# Editing a minibinder against a flowering-plant sulfhydryl oxidase

The surface covered by the binder lay on a sulfhydryl oxidase from Mesangiospermae, an enzyme of the kind that forms disulfide bonds. It comprised an exposed loop bearing valine, phenylalanine and proline side chains, together with neighbouring helices that presented arginine, histidine and asparagine. The binder was a 70-residue miniprotein. Binding was never measured, and all structures and outcomes described here were computed predictions.

Target sequence: MTPPISNPKISSTTREFYGSAGPVTKEGLGRATWTFLHTLAAQYPDNPTRQQKKDVKELMSILSRMYPCKECANHFQEILRSNPVQAGSHAEFSQWLCHVHNTVNRSLNKVVFPCERVDARWGKLECEQRACDVLGSTTSFWK

Starting binder sequence: DDIKLDAIGIVKENLPGVKILSIKEYKNEDGLTSFLFEILYKGKYYDVIVTADPEAADNQGYDFEMIEKN

This is the structural model for those sequences.
């Protein structure tokens, strides 16, 4: 089914100039948020510490309460209740996030992604320059 | 590896039971890589266009269009 876009009357112009000085849209915020979350999951350790598991679970909970779109936040809260965060390893968290993303997209009549491909689609933050040195070890972002 | 495998997976994930008849890779007018699929789905023929767009993170980086053929 073709989902209605939230703002069909401006979709073409907004898409072409996305990232300009104009105000952020719900679509733009969602794109930035998914990029952040999938990058976080790509860098999440294979053997996370107890604290790392707690932090990522709390991050999802806080995000669901503070996301600056009340309808979106309420919807995400419902999804989290039905799909508790799985943070036992990189693989587990990446798969969990991909399935949650698909659940959101199904509810919006948007395309879903084959989650066996999630690690191929989403990589770690690219760190060729000193920008990543500020974060300490470039391979152990979480420590 | 790469974006072609993602595009194939997207078509199969969103259209269960689809038969892919052909795939053509091309650059669209915006310079993005697109894949034109000719498919048979539920007894009808369609063109499906999957475009790799890194800005479309809400769709995990892909736009999807489906057009019934006659």

In the starting model, the binder's first helix ran along the target segment from V111 to R117. A binder loop spanning E55 to Q60 reached target R31, H101, N105, K110, R121 and W122, while Y62 and F64, on the binder's fourth strand, rested against target F113 and V111, respectively. Each candidate carried an edit to the current lead, initially the starting design, and was compared with that lead.

## Candidate 1: E13G

The E13G edit was predicted to reduce affinity for the target and was not kept. In the first helix, E13 had rested against target V112 and P114, close to the like-charged E116. Glycine removed that possible repulsion but kept no stable contact. Lost packing and a more flexible helix probably outweighed new hydrogen bonds from binder N59 and Q60 to target K110 and N102.

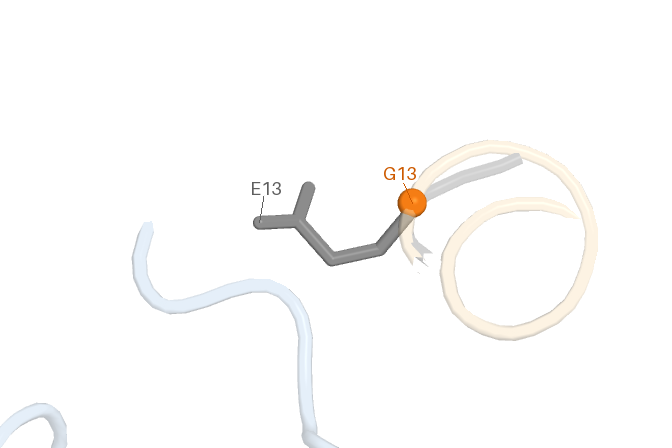
E13G, with the old binder overlaid on the new pose, the old side chain gray and the new residue orange; target residues, blue in close-ups, are too distant to appear. Each close-up shows one of several predicted models, with close polar atoms joined by dashes; the text follows the consensus of the predictions, so the two can differ.

## Candidate 2: A56Q

For the A56Q variant, binding was expected to be stronger than the current lead's, and it became the new lead. Alanine and glutamine alike only grazed target R31 from this loop position. Nearby, binder D53 gained a salt bridge to target R15 and P54 a backbone hydrogen bond to target R121, while binder D58 lost its salt bridge to R31. The benefit therefore seemed indirect, perhaps arising from how the loop settled.

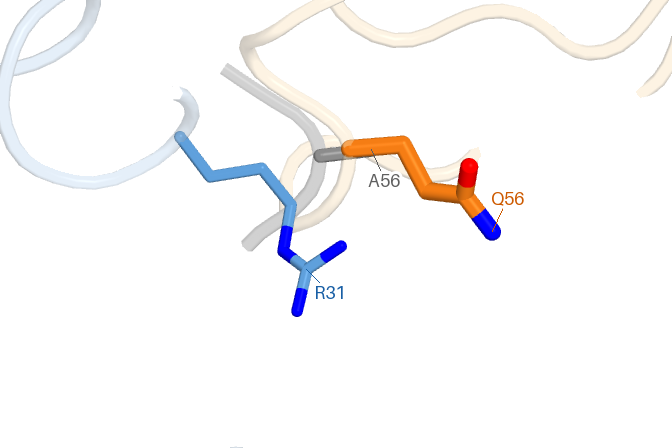
A56Q shown with target R31.

## Candidate 3: A57E

When A57E was modelled, the complex was greatly destabilized, and the edit was discarded. Loop residue A57 had nestled against target R31 and W122, but with glutamate the binder could not be placed reliably. Although an acid might appear to suit a nearby arginine, the site probably favored a small, uncharged side chain.

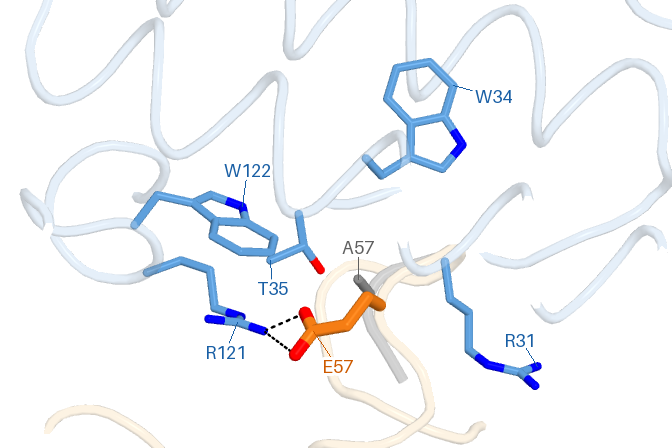
A57E amid target R31, W34, T35, R121 and W122.

## Candidate 4: N14G

Relative to the current lead, the N14G variant was predicted to be a far weaker binder and was dropped. In the first helix, N14 had contacted target V111 and V112 and formed a hydrogen bond to the V112 backbone. With glycine, no dependable binding arrangement emerged, suggesting that the asparagine side chain helped fasten the helix to the target loop.

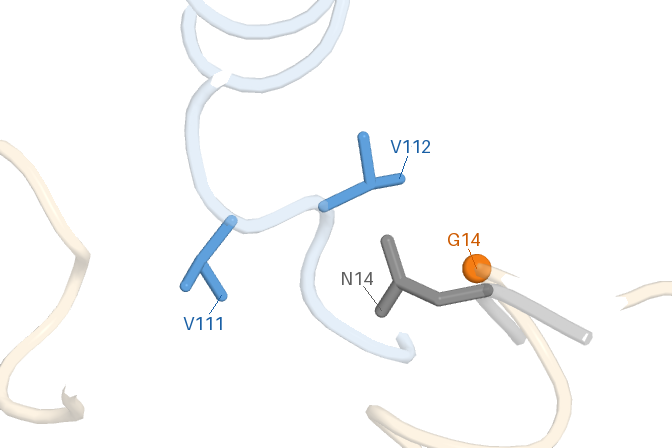
N14G beside target V111 and V112.

## Candidate 5: I10F

The I10F edit sharply reduced predicted affinity and was rejected. I10, one helical turn before N14, had lain against target F113 and P114. Phenylalanine preserved the hydrophobic character, yet left the binder's position uncertain. Its rigid ring may have been too bulky for the space between helix and loop.

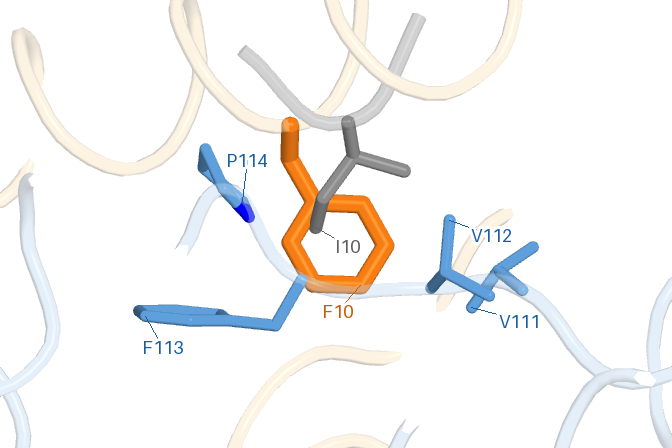
I10F alongside target residues V111 to P114.

## Candidate 6: D6N

Binding of the D6N variant was expected to be stronger than the current lead's, so the edit was carried forward with A56Q. In the first helix, D6 had touched target F113 and formed a salt bridge with R117. Asparagine lay against both and hydrogen-bonded to R117, although binder D2 lost a backbone hydrogen bond to R117 and E13 its contact with target V112. A neutral amide may have been easier than a charged group to bury beside the aromatic ring.

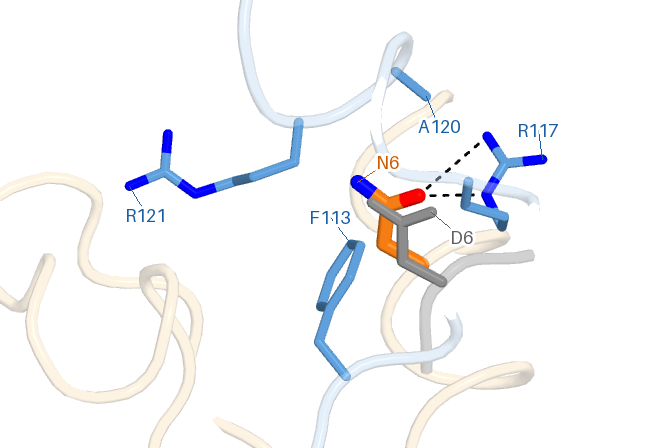
D6N with target F113, R117, A120 and R121.

## Candidate 7: D30L

When D30L was modelled, the stability of the complex was essentially unaffected, and the current lead was retained. Neither aspartate nor leucine in this binder loop made lasting contact with the target, which probably explained the indifference. Contacts gained elsewhere, from binder D2 to target A120 and binder N59 to target V111, brought no clear advantage.

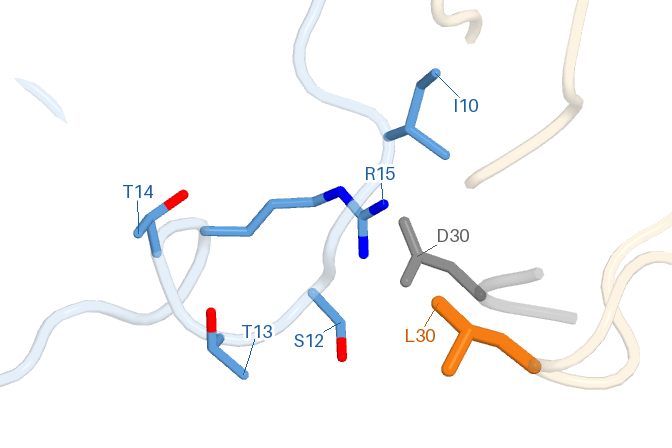
D30L near target residues S12 to R15.

## Candidate 8: L5K

The L5K variant was predicted to bind about as well as the current lead and was not adopted. Near the start of the first helix, L5 had leaned on target R117, and lysine did the same. Its hydrocarbon stem could plausibly stand in for leucine while its charged tip stayed in solvent, away from the arginine's charge.

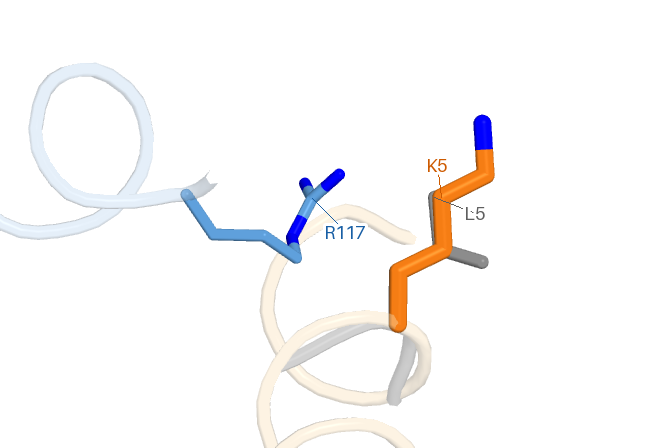
L5K next to target R117.

## Candidate 9: N59W

The N59W edit was predicted to reduce affinity severely and was set aside. Loop residue N59 had only brushed target N105, K110 and V111. Tryptophan pressed against target W34, H101 and N105 and hydrogen-bonded to the latter two, but the binder shifted. Binder I10 lost contact with target P114, A57 with target R31, and P54 its hydrogen bond to target R121. Accommodating the large ring apparently cost more than its new contacts returned.

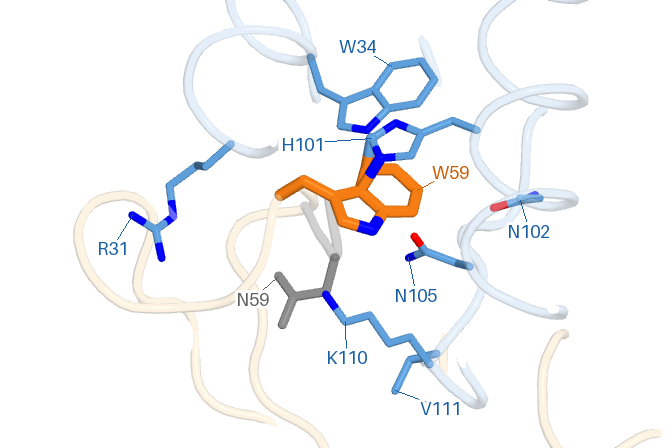
N59W among target R31, W34, H101, N102, N105, K110 and V111.

## Candidate 10: P54D

For the P54D variant, expected binding was on par with that of the current lead, which stayed in place. The backbone hydrogen bond from this loop proline to target R121 gave way to a salt bridge with the same arginine. However, binder A57 drew away from target R31 and W122, and other loop contacts were rearranged. The gains and losses appeared to cancel.

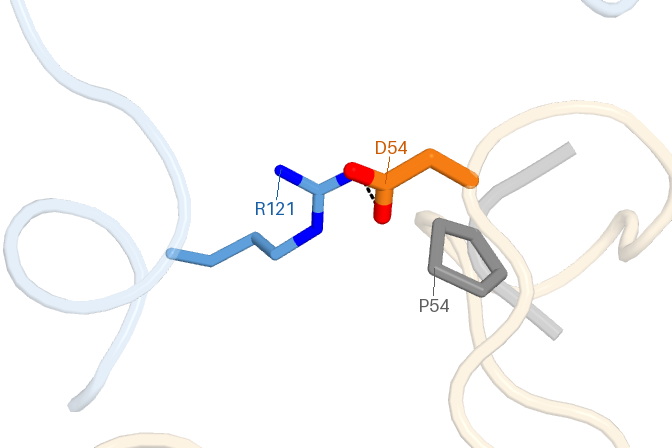
P54D shown with target R121.

## Candidate 11: L5Q

Modelling L5Q left the complex about as stable as before, and the edit was not kept. Glutamine made only slight contact with target R117, against which leucine had rested. Together with L5K, this suggested that the helix depended little on a hydrophobic side chain at position 5.

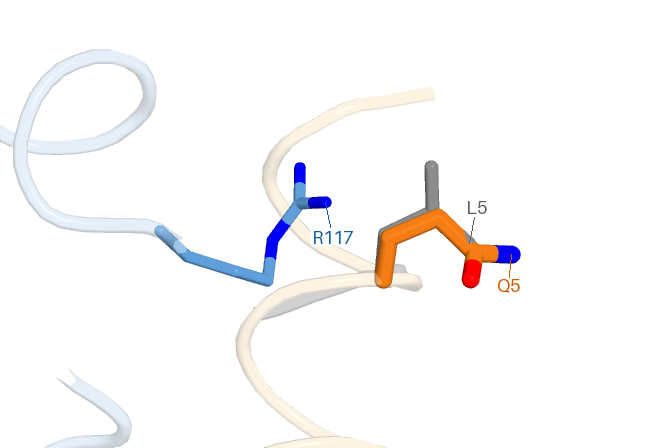
L5Q beside target R117.

## Candidate 12: D58I

Compared with the current lead, the D58I variant was predicted to be an equally good binder and did not replace it. Loop residue D58 had touched target R31, formed a salt bridge with K110 and made backbone hydrogen bonds with H101 and N105. Isoleucine gave up the salt bridge but lay against target E27, R31 and K110 and preserved those hydrogen bonds. The backbone interactions probably mattered more than the charge, with added packing perhaps compensating.

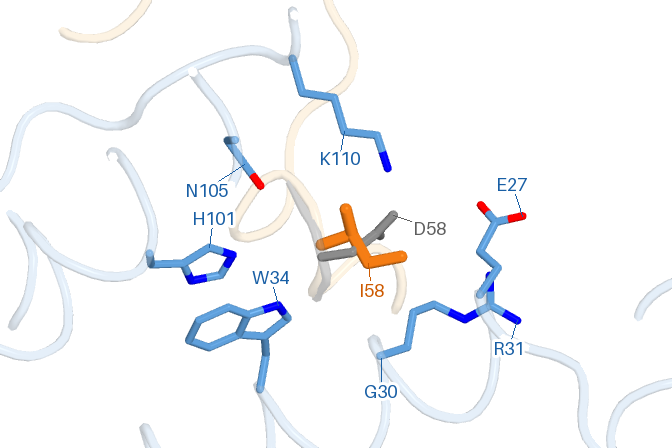
D58I surrounded by target E27, R31, H101, N105 and K110.

## Candidate 13: D30K

The D30K edit was neutral with respect to predicted affinity, leaving the current lead unchanged. Like aspartate and leucine before it, lysine found no persistent partner on the target. Tolerance of a full charge reversal supported the view that this loop position lay outside the working interface.

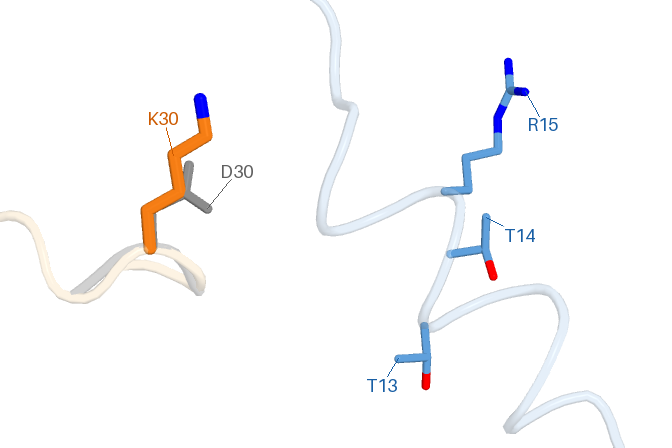
D30K near target T13, T14 and R15.

## Candidate 14: A57E

For A57E, now made on the A56Q+D6N background, binding was expected to be much weaker than the current lead's, and the edit was again discarded. This time glutamate could be placed against target R31 and W122, as alanine had been, but it formed no salt bridge. Binder P54 lost its hydrogen bond to target R121, and N6 no longer rested on target R117. The larger, charged residue seemed to disturb the fit beyond its own site.

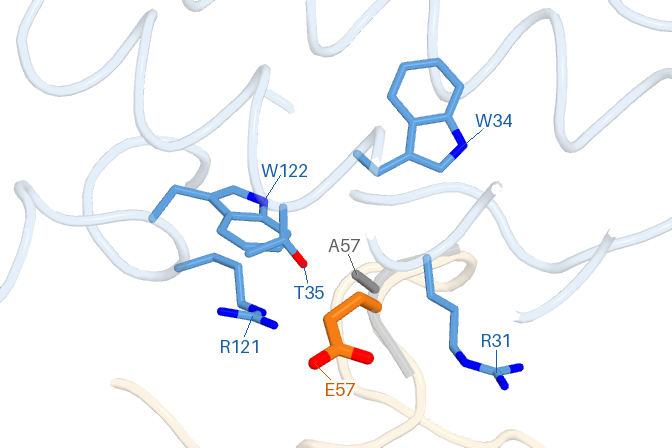
A57E in the later background, with target R31, W34, T35, R121 and W122.

## Candidate 15: N14E

When N14E was modelled, the complex was strongly destabilized, and the edit was rejected. Asparagine had touched target V111 and hydrogen-bonded to the V112 backbone, whereas glutamate yielded no trustworthy arrangement. It was longer, charged and unable to donate a side-chain hydrogen bond. As with glycine, loss of the amide offered a likely explanation.

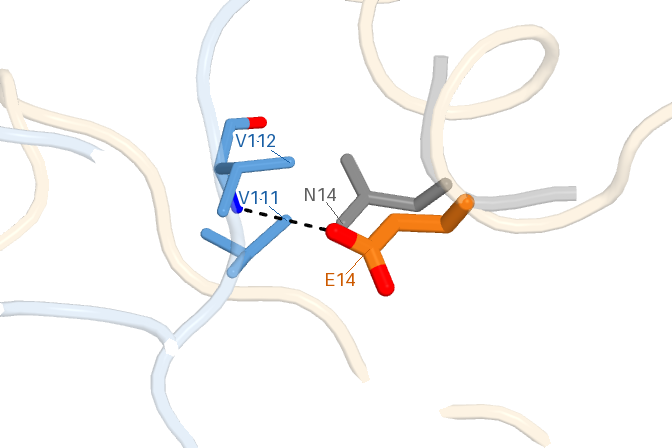
N14E alongside target V111 and V112.

## Candidate 16: I10V

Against the current lead, the I10V variant was predicted to be the stronger binder, and the edit joined A56Q+D6N in a new lead. Valine kept isoleucine's contact with target F113 but not that with P114, while binder E13 regained contact with target V112. Given the result with phenylalanine, a smaller hydrophobic residue plausibly let the helix sit more comfortably against the loop.

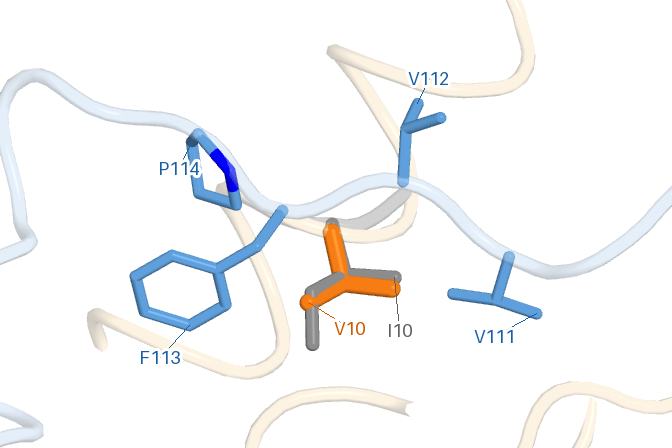
I10V with target residues V111 to P114.

## Candidate 17: E13K

The E13K edit was predicted to reduce affinity greatly and was dropped. Glutamate had lain against target V112 and P114, and lysine might have been expected to complement the nearby E116. Instead, the model could not settle on a placement for the binder. Repulsion from target R106 was one possibility, though the contacts did not establish a cause. Neither removing nor reversing the charge at position 13 had helped.

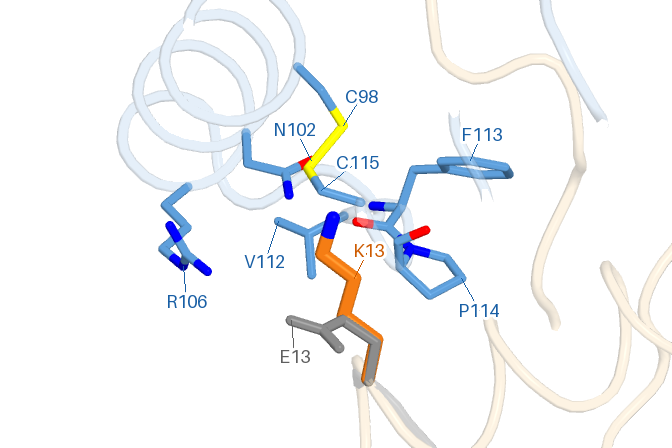
E13K overlaid on the earlier design's pose, near target N102, R106, V112, F113 and P114.

## Candidate 18: Y62Q

Binding of the Y62Q variant was expected to be weaker than the current lead's, and it was not adopted. On the fourth strand, both tyrosine and glutamine contacted target F113, but a flexible amide was probably a poorer partner for that ring than another aromatic group. Binder A57 also lost contact with target W122, and gains elsewhere, including a hydrogen bond from binder Q60 to target N102, did not compensate.

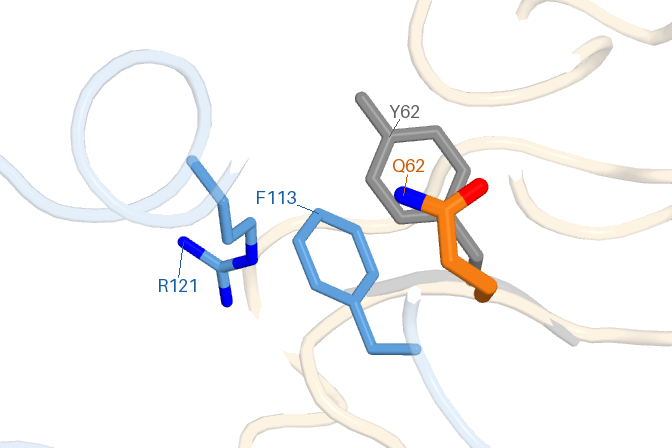
Y62Q beside target F113 and R121.

## Candidate 19: N14V

When N14V was modelled, the complex was destabilized, and the current lead stood. Valine only skimmed target V111 and V112 and could not reproduce asparagine's hydrogen bond to the V112 backbone. The penalty was milder than with glycine or glutamate, perhaps because valine still occupied some of the space without introducing a charge.

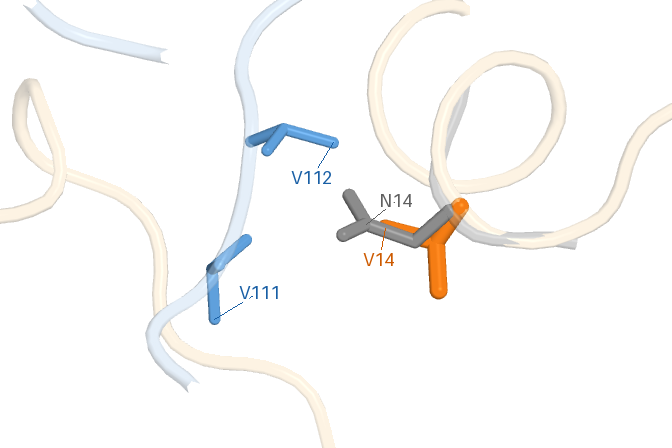
N14V next to target V111 and V112.

## The resulting design

The best design overall was A56Q+D6N+I10V. It was predicted to bind far better than the starting design, and its interface was modelled with confidence.

Final binder sequence: DDIKLNAIGVVKENLPGVKILSIKEYKNEDGLTSFLFEILYKGKYYDVIVTADPEQADNQGYDFEMIEKN

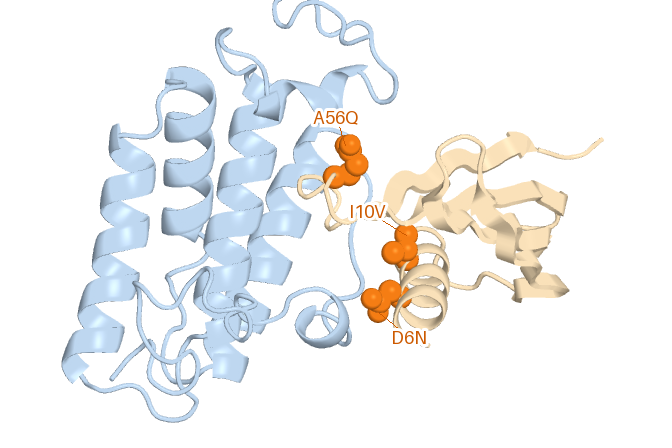
The final complex, with the target pale blue, the binder pale orange and the side chains changed by A56Q+D6N+I10V as orange spheres.

## What the target asked of a binder

The predictions favored a close fit around target F113, which was contacted by binder N6, V10, Q60 and Y62. This region preferred a neutral amide at position 6, able to hydrogen-bond to target R117, a small hydrophobic residue at 10 and an aromatic ring at 62. Along the same target loop, asparagine at binder position 14 was preferred to every replacement tried, probably for its bond to the V112 backbone, and glutamate remained the best option tested at 13.

In the binder loop, the models favored alanine at 57, against target R31 and W122, and glutamine at 56, apparently for an indirect effect. Position 58 accepted aspartate or isoleucine, both retaining backbone hydrogen bonds to target H101 and N105. Binder Q60, which hydrogen-bonded to target R121 and W122, and F64, against target V111, were never varied, so their requirements remained untested. Positions 5, 30 and 54 tolerated the edits tried.

The predictions argued against bulky rings at binder positions 10 and 59, glycine at 13 or 14, and charges chosen merely to complement a neighbour, such as lysine at 13 or glutamate at 57. Despite the many arginines on this surface, they favored well-fitted side chains and preserved hydrogen bonds over added charge.